The target was a bacterial cupin domain-containing protein.

Target sequence: MMNRREVCSLLPLLALTKSWAANDQTLSSRTWPFDELQAKTSGGHTTRPVVNGKISTGEHVEVHETTLDPGEMPHAPHKHAHSEFWLIREGTVELTINGQTHRLGPGGVGLATGNDHHGIKNVGTTPANYFVVAIGNME

Starting antibody Fv, numbered sequentially along each chain: VH: QVQLQESGPGLVKPSQTLSLTCSFSGFLLNTDNMAVGWIRQPSGKGLEWLAYIFPDDFKVYNPSLKSRLTISKDTSKNQVSLKITSVTAADTAVYFCARDTPKGVDYWGQGTLVTVSS VL: DIQMTQSTSSLSASVGDRVTITCRASQRIRNYLAWYQQKPGKAVKLLIYYASKLQSGVPSRFSGSGSGTDYTLTISSLQQEDFATYFCQQNYGEPGTFGQGTKLEIK

Co-folded model of the target and the binder:
Amino acid sequence: MMNRREVCSLLPLLALTKSWAANDQTLSSRTWPFDELQAKTSGGHTTRPVVNGKISTGEHVEVHETTLDPGEMPHAPHKHAHSEFWLIREGTVELTINGQTHRLGPGGVGLATGNDHHGIKNVGTTPANYFVVAIGNME
Amino acid sequence: QVQLQESGPGLVKPSQTLSLTCSFSGFLLNTDNMAVGWIRQPSGKGLEWLAYIFPDDFKVYNPSLKSRLTISKDTSKNQVSLKITSVTAADTAVYFCARDTPKGVDYWGQGTLVTVSS
Amino acid sequence: DIQMTQSTSSLSASVGDRVTITCRASQRIRNYLAWYQQKPGKAVKLLIYYASKLQSGVPSRFSGSGSGTDYTLTISSLQQEDFATYFCQQNYGEPGTFGQGTKLEIK
Repeated sequence: MMNRREVCSLLPLLALTKSWAANDQTLSSRTWPFDELQAKTSGGHTTRPVVNGKISTGEHVEVHETTLDPGEMPHAPHKHAHSEFWLIREGTVELTINGQTHRLGPGGVGLATGNDHHGIKNVGTTPANYFVVAIGNME
Repeated sequence: QVQLQESGPGLVKPSQTLSLTCSFSGFLLNTDNMAVGWIRQPSGKGLEWLAYIFPDDFKVYNPSLKSRLTISKDTSKNQVSLKITSVTAADTAVYFCARDTPKGVDYWGQGTLVTVSS
Repeated sequence: DIQMTQSTSSLSASVGDRVTITCRASQRIRNYLAWYQQKPGKAVKLLIYYASKLQSGVPSRFSGSGSGTDYTLTISSLQQEDFATYFCQQNYGEPGTFGQGTKLEIK
């Protein structure tokens, strides 16, 4: 069975169970209907992996969707070499980047560049849903 | 004991601004995952969220009404206020102050009737 | 917006009856569903949260059940003080939306 790339910076939740490797093959063009995304629920959040691999220009990309219950964080704040975007679909979150906090609602976008200390917490009263797009070498 | 009490004008003429104030006691609006805001109920109809405000001044508005709504708070007075501009007969309703939590609305005011009539 | 539908607008019952009130969501809401009681001249009261959990101070004759899109409120033995209008509300999506209400009339 072909393994998925271990997640040099997926230490938070998902990475631990899939060991070390990302897929070395260049990702093919594809769509992912919501019903095809496998949900993994742990504590107060649900993660739906989408892709983890290289795109045609050589960059490593990891994408997942998170549903986060009120008051929860997917993991403790941390940092890593790759950059991450958060694309907020529903609910409200507090994104902390290098000690500065920013509340984001639906349609809000955050970016943490490499080695920024960052974390995300649901500070609303309903579940939050957002995509994470991580870009760059996962080491 | 938690209490919320609305005050408002009773009668408002069309095109005017409706102003409502909620005074609350028995808690402080200083907790994550807690907001205070406004729900209305037109006569014989369902309940509708209008807006709510969090301790850090983050505001959520009903998208269909957002251009007419302004919510604000005065933390020192334990008050939350709502303004609705350019009112019409469709804004006639009972207006409730509400405390929103992950459980839902755990405390409501008694409501205040506002009638929009020429 | 997630629409909440209470198909029965009014219901008549006698003291002692078992009563059920239904609520349907336009999409799955993961049990983020509350039930409220509205009596004339009184503040609205939260009865049930997270589909099935009883709010503090609410009599145990009230219970909630359901999952996915279909939820119910049950009163196991109707009392005189239970005549009221009952609303469901989803708080899965933002804004939280309400059903239109079911008026429970005691015969």

All structures and effects on binding described here were computed, not measured.

## Round 1: heavy-chain 52 and light-chain 96

Heavy-chain tyrosine 52 to histidine, together with light-chain glycine 96 to leucine, ranked far higher than the starting sequence. In CDR-H2, the histidine only grazed target Thr125, as the tyrosine had. In CDR-L3, the leucine lightly touched target Thr126, where glycine had made no lasting contact. Elsewhere, target Arg103 gained a salt bridge with heavy-chain Asp32 and lost its packing against heavy-chain Phe54.

The modest changes at the substituted sites suggest an indirect effect, perhaps on how the loops sat, and neither substitution could be credited alone. Both were carried forward into the parent sequence, the best design so far.

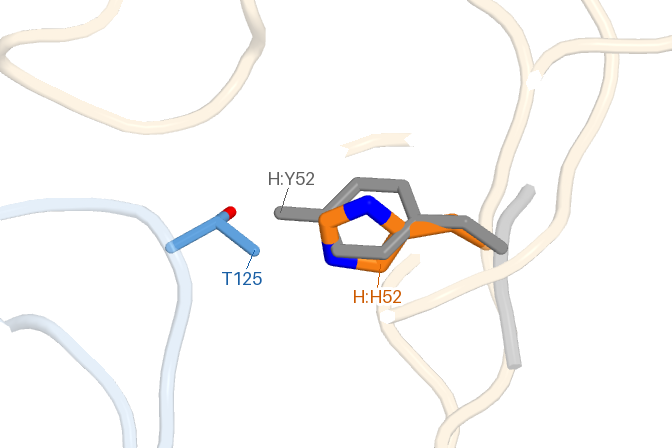
Heavy-chain tyrosine 52 (gray) to histidine (orange), with target Thr125 in blue. Here and below, any dashes link polar atoms that lie close in one sampled model; only those that persist from model to model count as bonds in the text.

## Round 2: heavy-chain 52 and light-chain 92

Reverting heavy-chain histidine 52 to tyrosine while changing light-chain tyrosine 92 to glutamine was predicted to weaken binding. The restored heavy-chain tyrosine lost even the faint contact with target Thr125. In CDR-L3, Tyr92 had rested against target Pro127, whereas glutamine only skimmed that residue and Thr126. Aromatic rings pack well against proline, so that loss was a plausible cost, although the reversion may also have contributed. The parent sequence was kept.

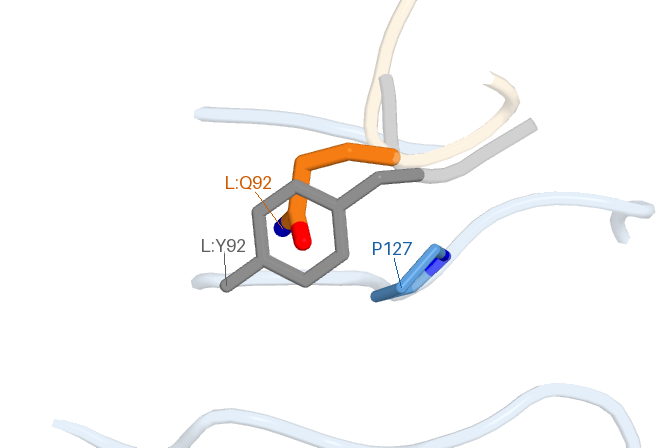
Light-chain tyrosine 92 to glutamine, beside target Pro127.

## Round 3: heavy-chain 60

Heavy-chain valine 60 to aspartate left the ranking essentially unchanged. This CDR-H2 valine had only brushed target Thr92, and aspartate made no consistent contact. Heavy-chain Phe54 regained its packing against target Arg103, while heavy-chain Asp32 lost its salt bridge to that arginine and heavy-chain Asp100 stopped packing against target Thr125. Position 60 appeared peripheral enough to tolerate a charge, but the substitution was not adopted.

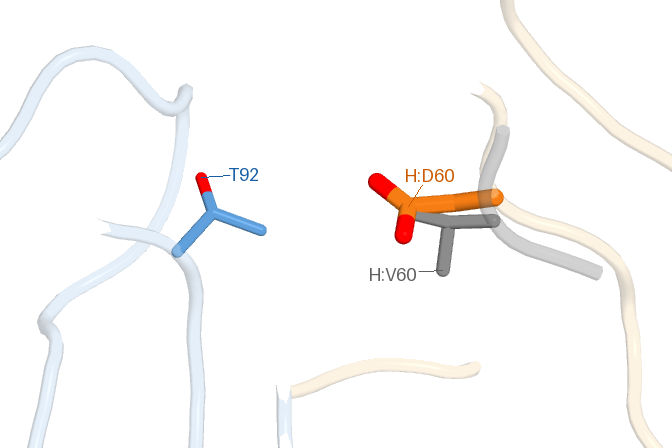
Heavy-chain valine 60 to aspartate, with target Thr92.

## Round 4: light-chain 32

Light-chain tyrosine 32 to aspartate was predicted to destabilize the complex severely. The CDR-L1 tyrosine had hydrogen-bonded to target Asp69 and lain against target Pro70 and Pro127. The variant could not be placed reliably on the target, so its contacts were unknown. Removing the ring from the prolines and putting a negative charge near Asp69 were both likely penalties. Tyrosine stayed in the parent sequence.

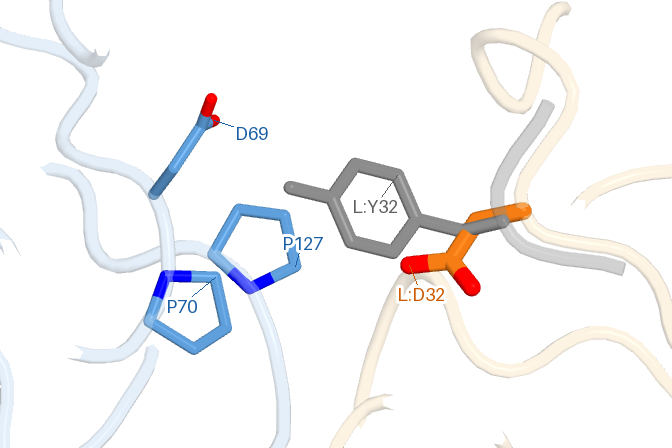
Light-chain tyrosine 32 to aspartate, with target Asp69, Pro70 and Pro127.

## Round 5: heavy-chain 32

With heavy-chain aspartate 32 changed to serine, the design ranked lower. The CDR-H1 aspartate had formed salt bridges with target Arg103 and Lys121 and packed against Val123, though it also sat near the like-charged target Glu94. Serine kept only a marginal contact with Val123, whose backbone gained a hydrogen bond from heavy-chain Asn33. The lost salt bridges apparently outweighed both that bond and any relief of repulsion, and the substitution was dropped.

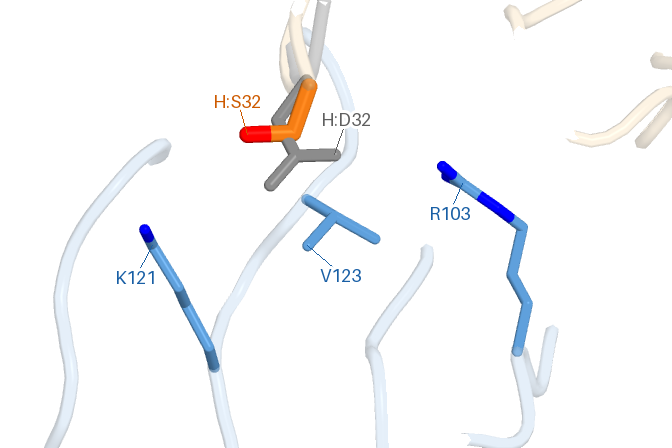
Heavy-chain aspartate 32 to serine, near target Arg103, Lys121 and Val123.

## Round 6: heavy-chain 58

Changing heavy-chain phenylalanine 58 to lysine made little difference to predicted binding. The CDR-H2 ring had packed against target Thr92, while lysine made only glancing contact with target Thr92 and Gly105. The contacts did not explain why the reduced packing cost so little. The parent sequence kept phenylalanine.

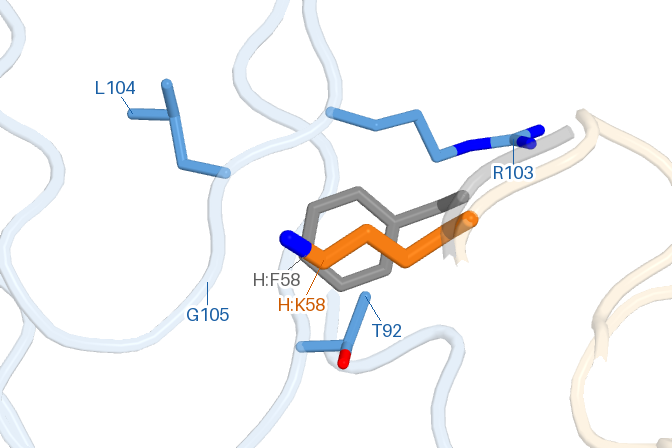
Heavy-chain phenylalanine 58 to lysine, with target Thr92, Arg103, Leu104 and Gly105.

## Round 7: heavy-chain 54

Heavy-chain phenylalanine 54 to asparagine was predicted to weaken binding. From CDR-H2, the phenylalanine had covered target loop residues Gly124 and Thr125. Asparagine instead lay at the fringe of target Thr92 and Arg103, and heavy-chain Asp100 also lost its packing against Thr125. Glycine leaves the backbone accessible to a flat ring, and a small polar amide probably could not cover the same surface. The substitution was not kept.

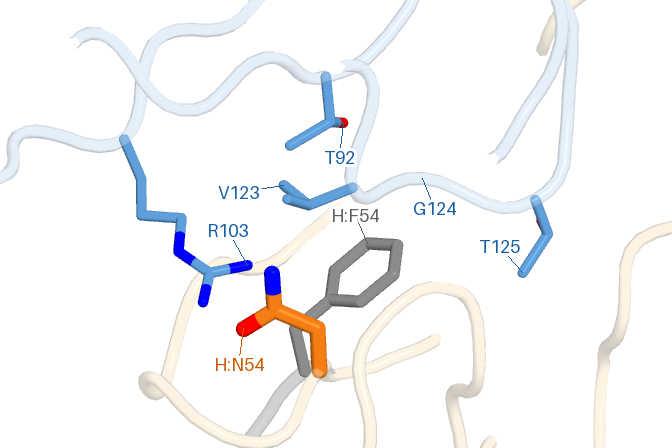
Heavy-chain phenylalanine 54 to asparagine, among target Thr92, Arg103, Val123, Gly124 and Thr125.

## Round 8: heavy-chain 100

Heavy-chain aspartate 100 to phenylalanine was predicted to stabilize the complex. The CDR-H3 aspartate had packed against target Thr125, which the new ring hardly reached, so direct contact did not account for the gain. However, light-chain Asn91 acquired a hydrogen bond to the backbone of that threonine. The larger, uncharged side chain may have settled the neighboring loops or avoided the cost of partly burying a carboxylate. Phe100 entered the parent sequence.

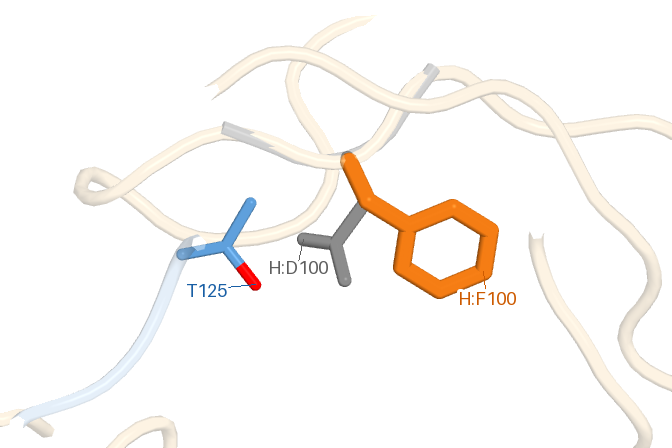
Heavy-chain aspartate 100 to phenylalanine, beside target Thr125.

## Round 9: light-chain 32 and 94

Combining light-chain tyrosine 32 to phenylalanine with light-chain glutamate 94 to aspartate gave a much lower ranking. Phenylalanine preserved the packing against target Pro70 and Pro127 but lacked the hydroxyl that had bonded to target Asp69. In CDR-L3, the glutamate had brushed target Thr92 and Thr126, and the shorter aspartate reached only the latter. The salt bridge between heavy-chain Asp32 and target Arg103 also disappeared. The missing hydroxyl was a plausible cause, though the pairing prevented a firm assignment. Neither substitution was retained.

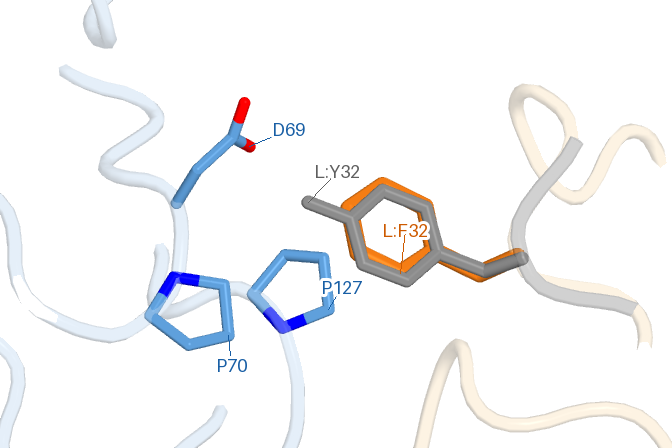
Light-chain tyrosine 32 to phenylalanine, with target Asp69, Pro70 and Pro127.

## Round 10: light-chain 91

Light-chain asparagine 91 to leucine ranked below the parent sequence. The CDR-L3 amide had hydrogen-bonded to the backbone of target Thr125. Leucine, similar in size but nonpolar, merely skirted target Thr125, Thr126 and Pro127. Heavy-chain Pro102 gained packing against Thr125, apparently too little to replace the polar contact, and asparagine remained.

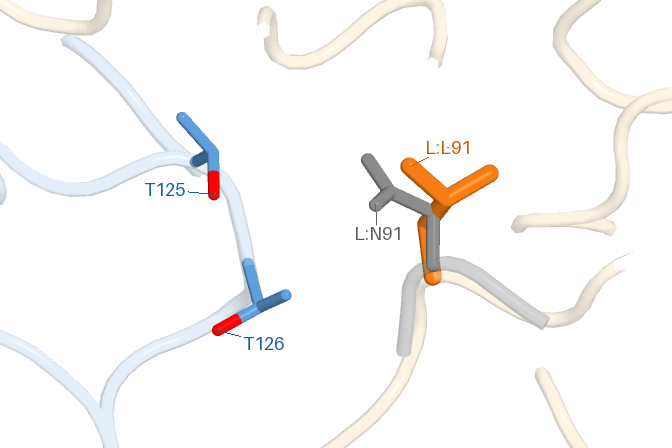
Light-chain asparagine 91 to leucine, near target Thr125 and Thr126.

## Round 11: heavy-chain 33

Predicted binding weakened sharply when heavy-chain asparagine 33 was changed to glycine. This CDR-H1 asparagine had hydrogen-bonded to the backbone of target Asn122 and Gly124. It had also packed against target Val123 and shared a main-chain hydrogen bond with it. No reliable bound arrangement emerged for the variant. Glycine probably removed an anchor on the target loop and may have made CDR-H1 more flexible. The parent sequence was unchanged.

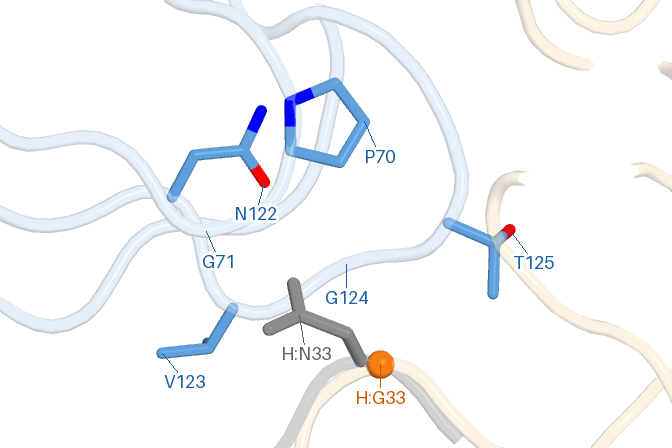
Heavy-chain asparagine 33 to glycine, with target Pro70, Gly71 and Asn122 through Thr125.

## Round 12: heavy-chain 32 and 101

Heavy-chain aspartate 32 to glutamate, paired with heavy-chain threonine 101 to alanine, was predicted to destabilize the complex greatly. Glutamate kept the salt bridge to target Lys121 and the packing against Val123, but lost the bridge to target Arg103 while staying near target Glu94. Heavy-chain Asn33 exchanged its main-chain bond with Val123 for a different hydrogen bond to that residue's backbone. In CDR-H3, alanine grazed target Thr125 just as threonine had.

The longer acid may have fitted poorly, or the threonine may have supported the shape of CDR-H3. These effects could not be separated, and both substitutions were discarded.

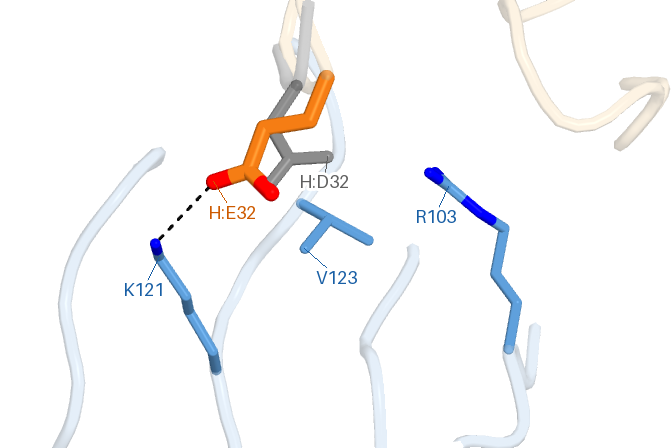
Heavy-chain aspartate 32 to glutamate, near target Arg103, Lys121 and Val123.

## Round 13: heavy-chain 58 and light-chain 32

The variant carrying heavy-chain phenylalanine 58 to isoleucine and light-chain tyrosine 32 to arginine ranked far lower. In this parent sequence, the phenylalanine lay across target Thr92, Arg103, Leu104 and Gly105, of which isoleucine retained only Arg103. The new light-chain arginine formed a salt bridge with target Asp69 and still met Pro127, but lost Pro70. Heavy-chain Pro102 gained packing against target Thr125. Reduced packing at either substituted site, or both, probably outweighed the new contacts, and neither change was kept.

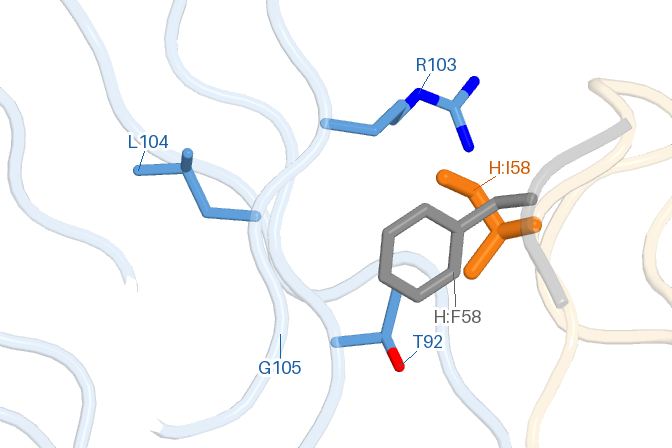
Heavy-chain phenylalanine 58 to isoleucine, with target Thr92, Arg103, Leu104 and Gly105.

## Round 14: light-chain 93

Light-chain glycine 93 to arginine was predicted to strengthen binding. The CDR-L3 glycine had made only slight contact with target Thr126. Arginine reached target Glu90 on a strand, packing against it and forming a salt bridge. Its length and positive charge appeared to extend the interface to an acid that glycine could not engage. The substitution was carried forward.

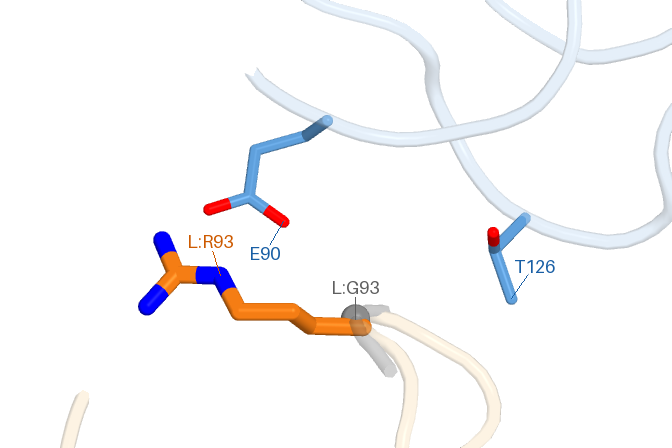
Light-chain glycine 93 to arginine, with target Glu90 and Thr126.

## Final design and target preferences

The best design came from round 14 and ranked far above the start. It carried heavy-chain His52 and Phe100 with light-chain Arg93 and Leu96, and its interface was predicted with confidence.

Final sequence: VH: QVQLQESGPGLVKPSQTLSLTCSFSGFLLNTDNMAVGWIRQPSGKGLEWLAHIFPDDFKVYNPSLKSRLTISKDTSKNQVSLKITSVTAADTAVYFCARFTPKGVDYWGQGTLVTVSS VL: DIQMTQSTSSLSASVGDRVTITCRASQRIRNYLAWYQQKPGKAVKLLIYYASKLQSGVPSRFSGSGSGTDYTLTISSLQQEDFATYFCQQNYREPLTFGQGTKLEIK

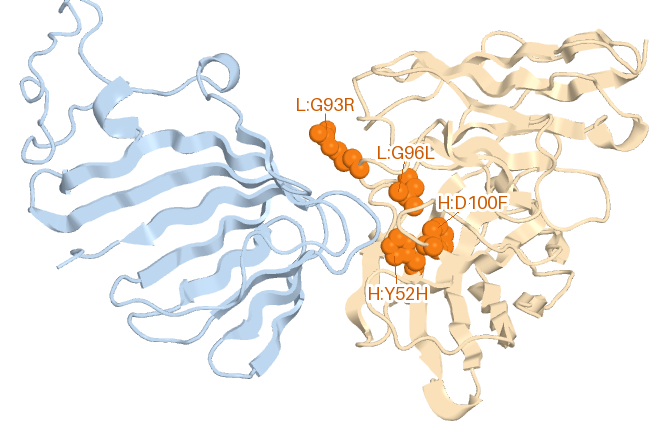
The whole final complex, with the target in pale blue, the binder in pale orange and side chains that differ from the start as orange spheres.

The predictions favored a binder that held the target stretch from Asn122 to Pro127 with amides and rings. Heavy-chain Asn33 and light-chain Asn91 hydrogen-bonded to its backbone, while heavy-chain Phe54 and Pro102 and light-chain Tyr92 covered its surface. Light-chain position 32 was best served by tyrosine, which combined packing against target Pro70 and Pro127 with a hydrogen bond to target Asp69.

Around this core, the predictions favored complementary charges: heavy-chain Asp32 against target Arg103 and Lys121, and light-chain Arg93 against target Glu90. Heavy-chain Asp56 paired with target Arg103 and light-chain Arg30 with target Asp69, though neither was varied. Phenylalanine was preferred to aspartate at heavy-chain 100, and heavy-chain His52 and light-chain Leu96 were supported only as a pair. Heavy-chain 58 tolerated lysine and heavy-chain 60 tolerated aspartate, without gain.

The changes to avoid, by these predictions, were removing the backbone-binding asparagines, replacing heavy-chain Phe54 or light-chain Tyr32 with a small polar or acidic residue, and giving up the salt bridges of heavy-chain Asp32.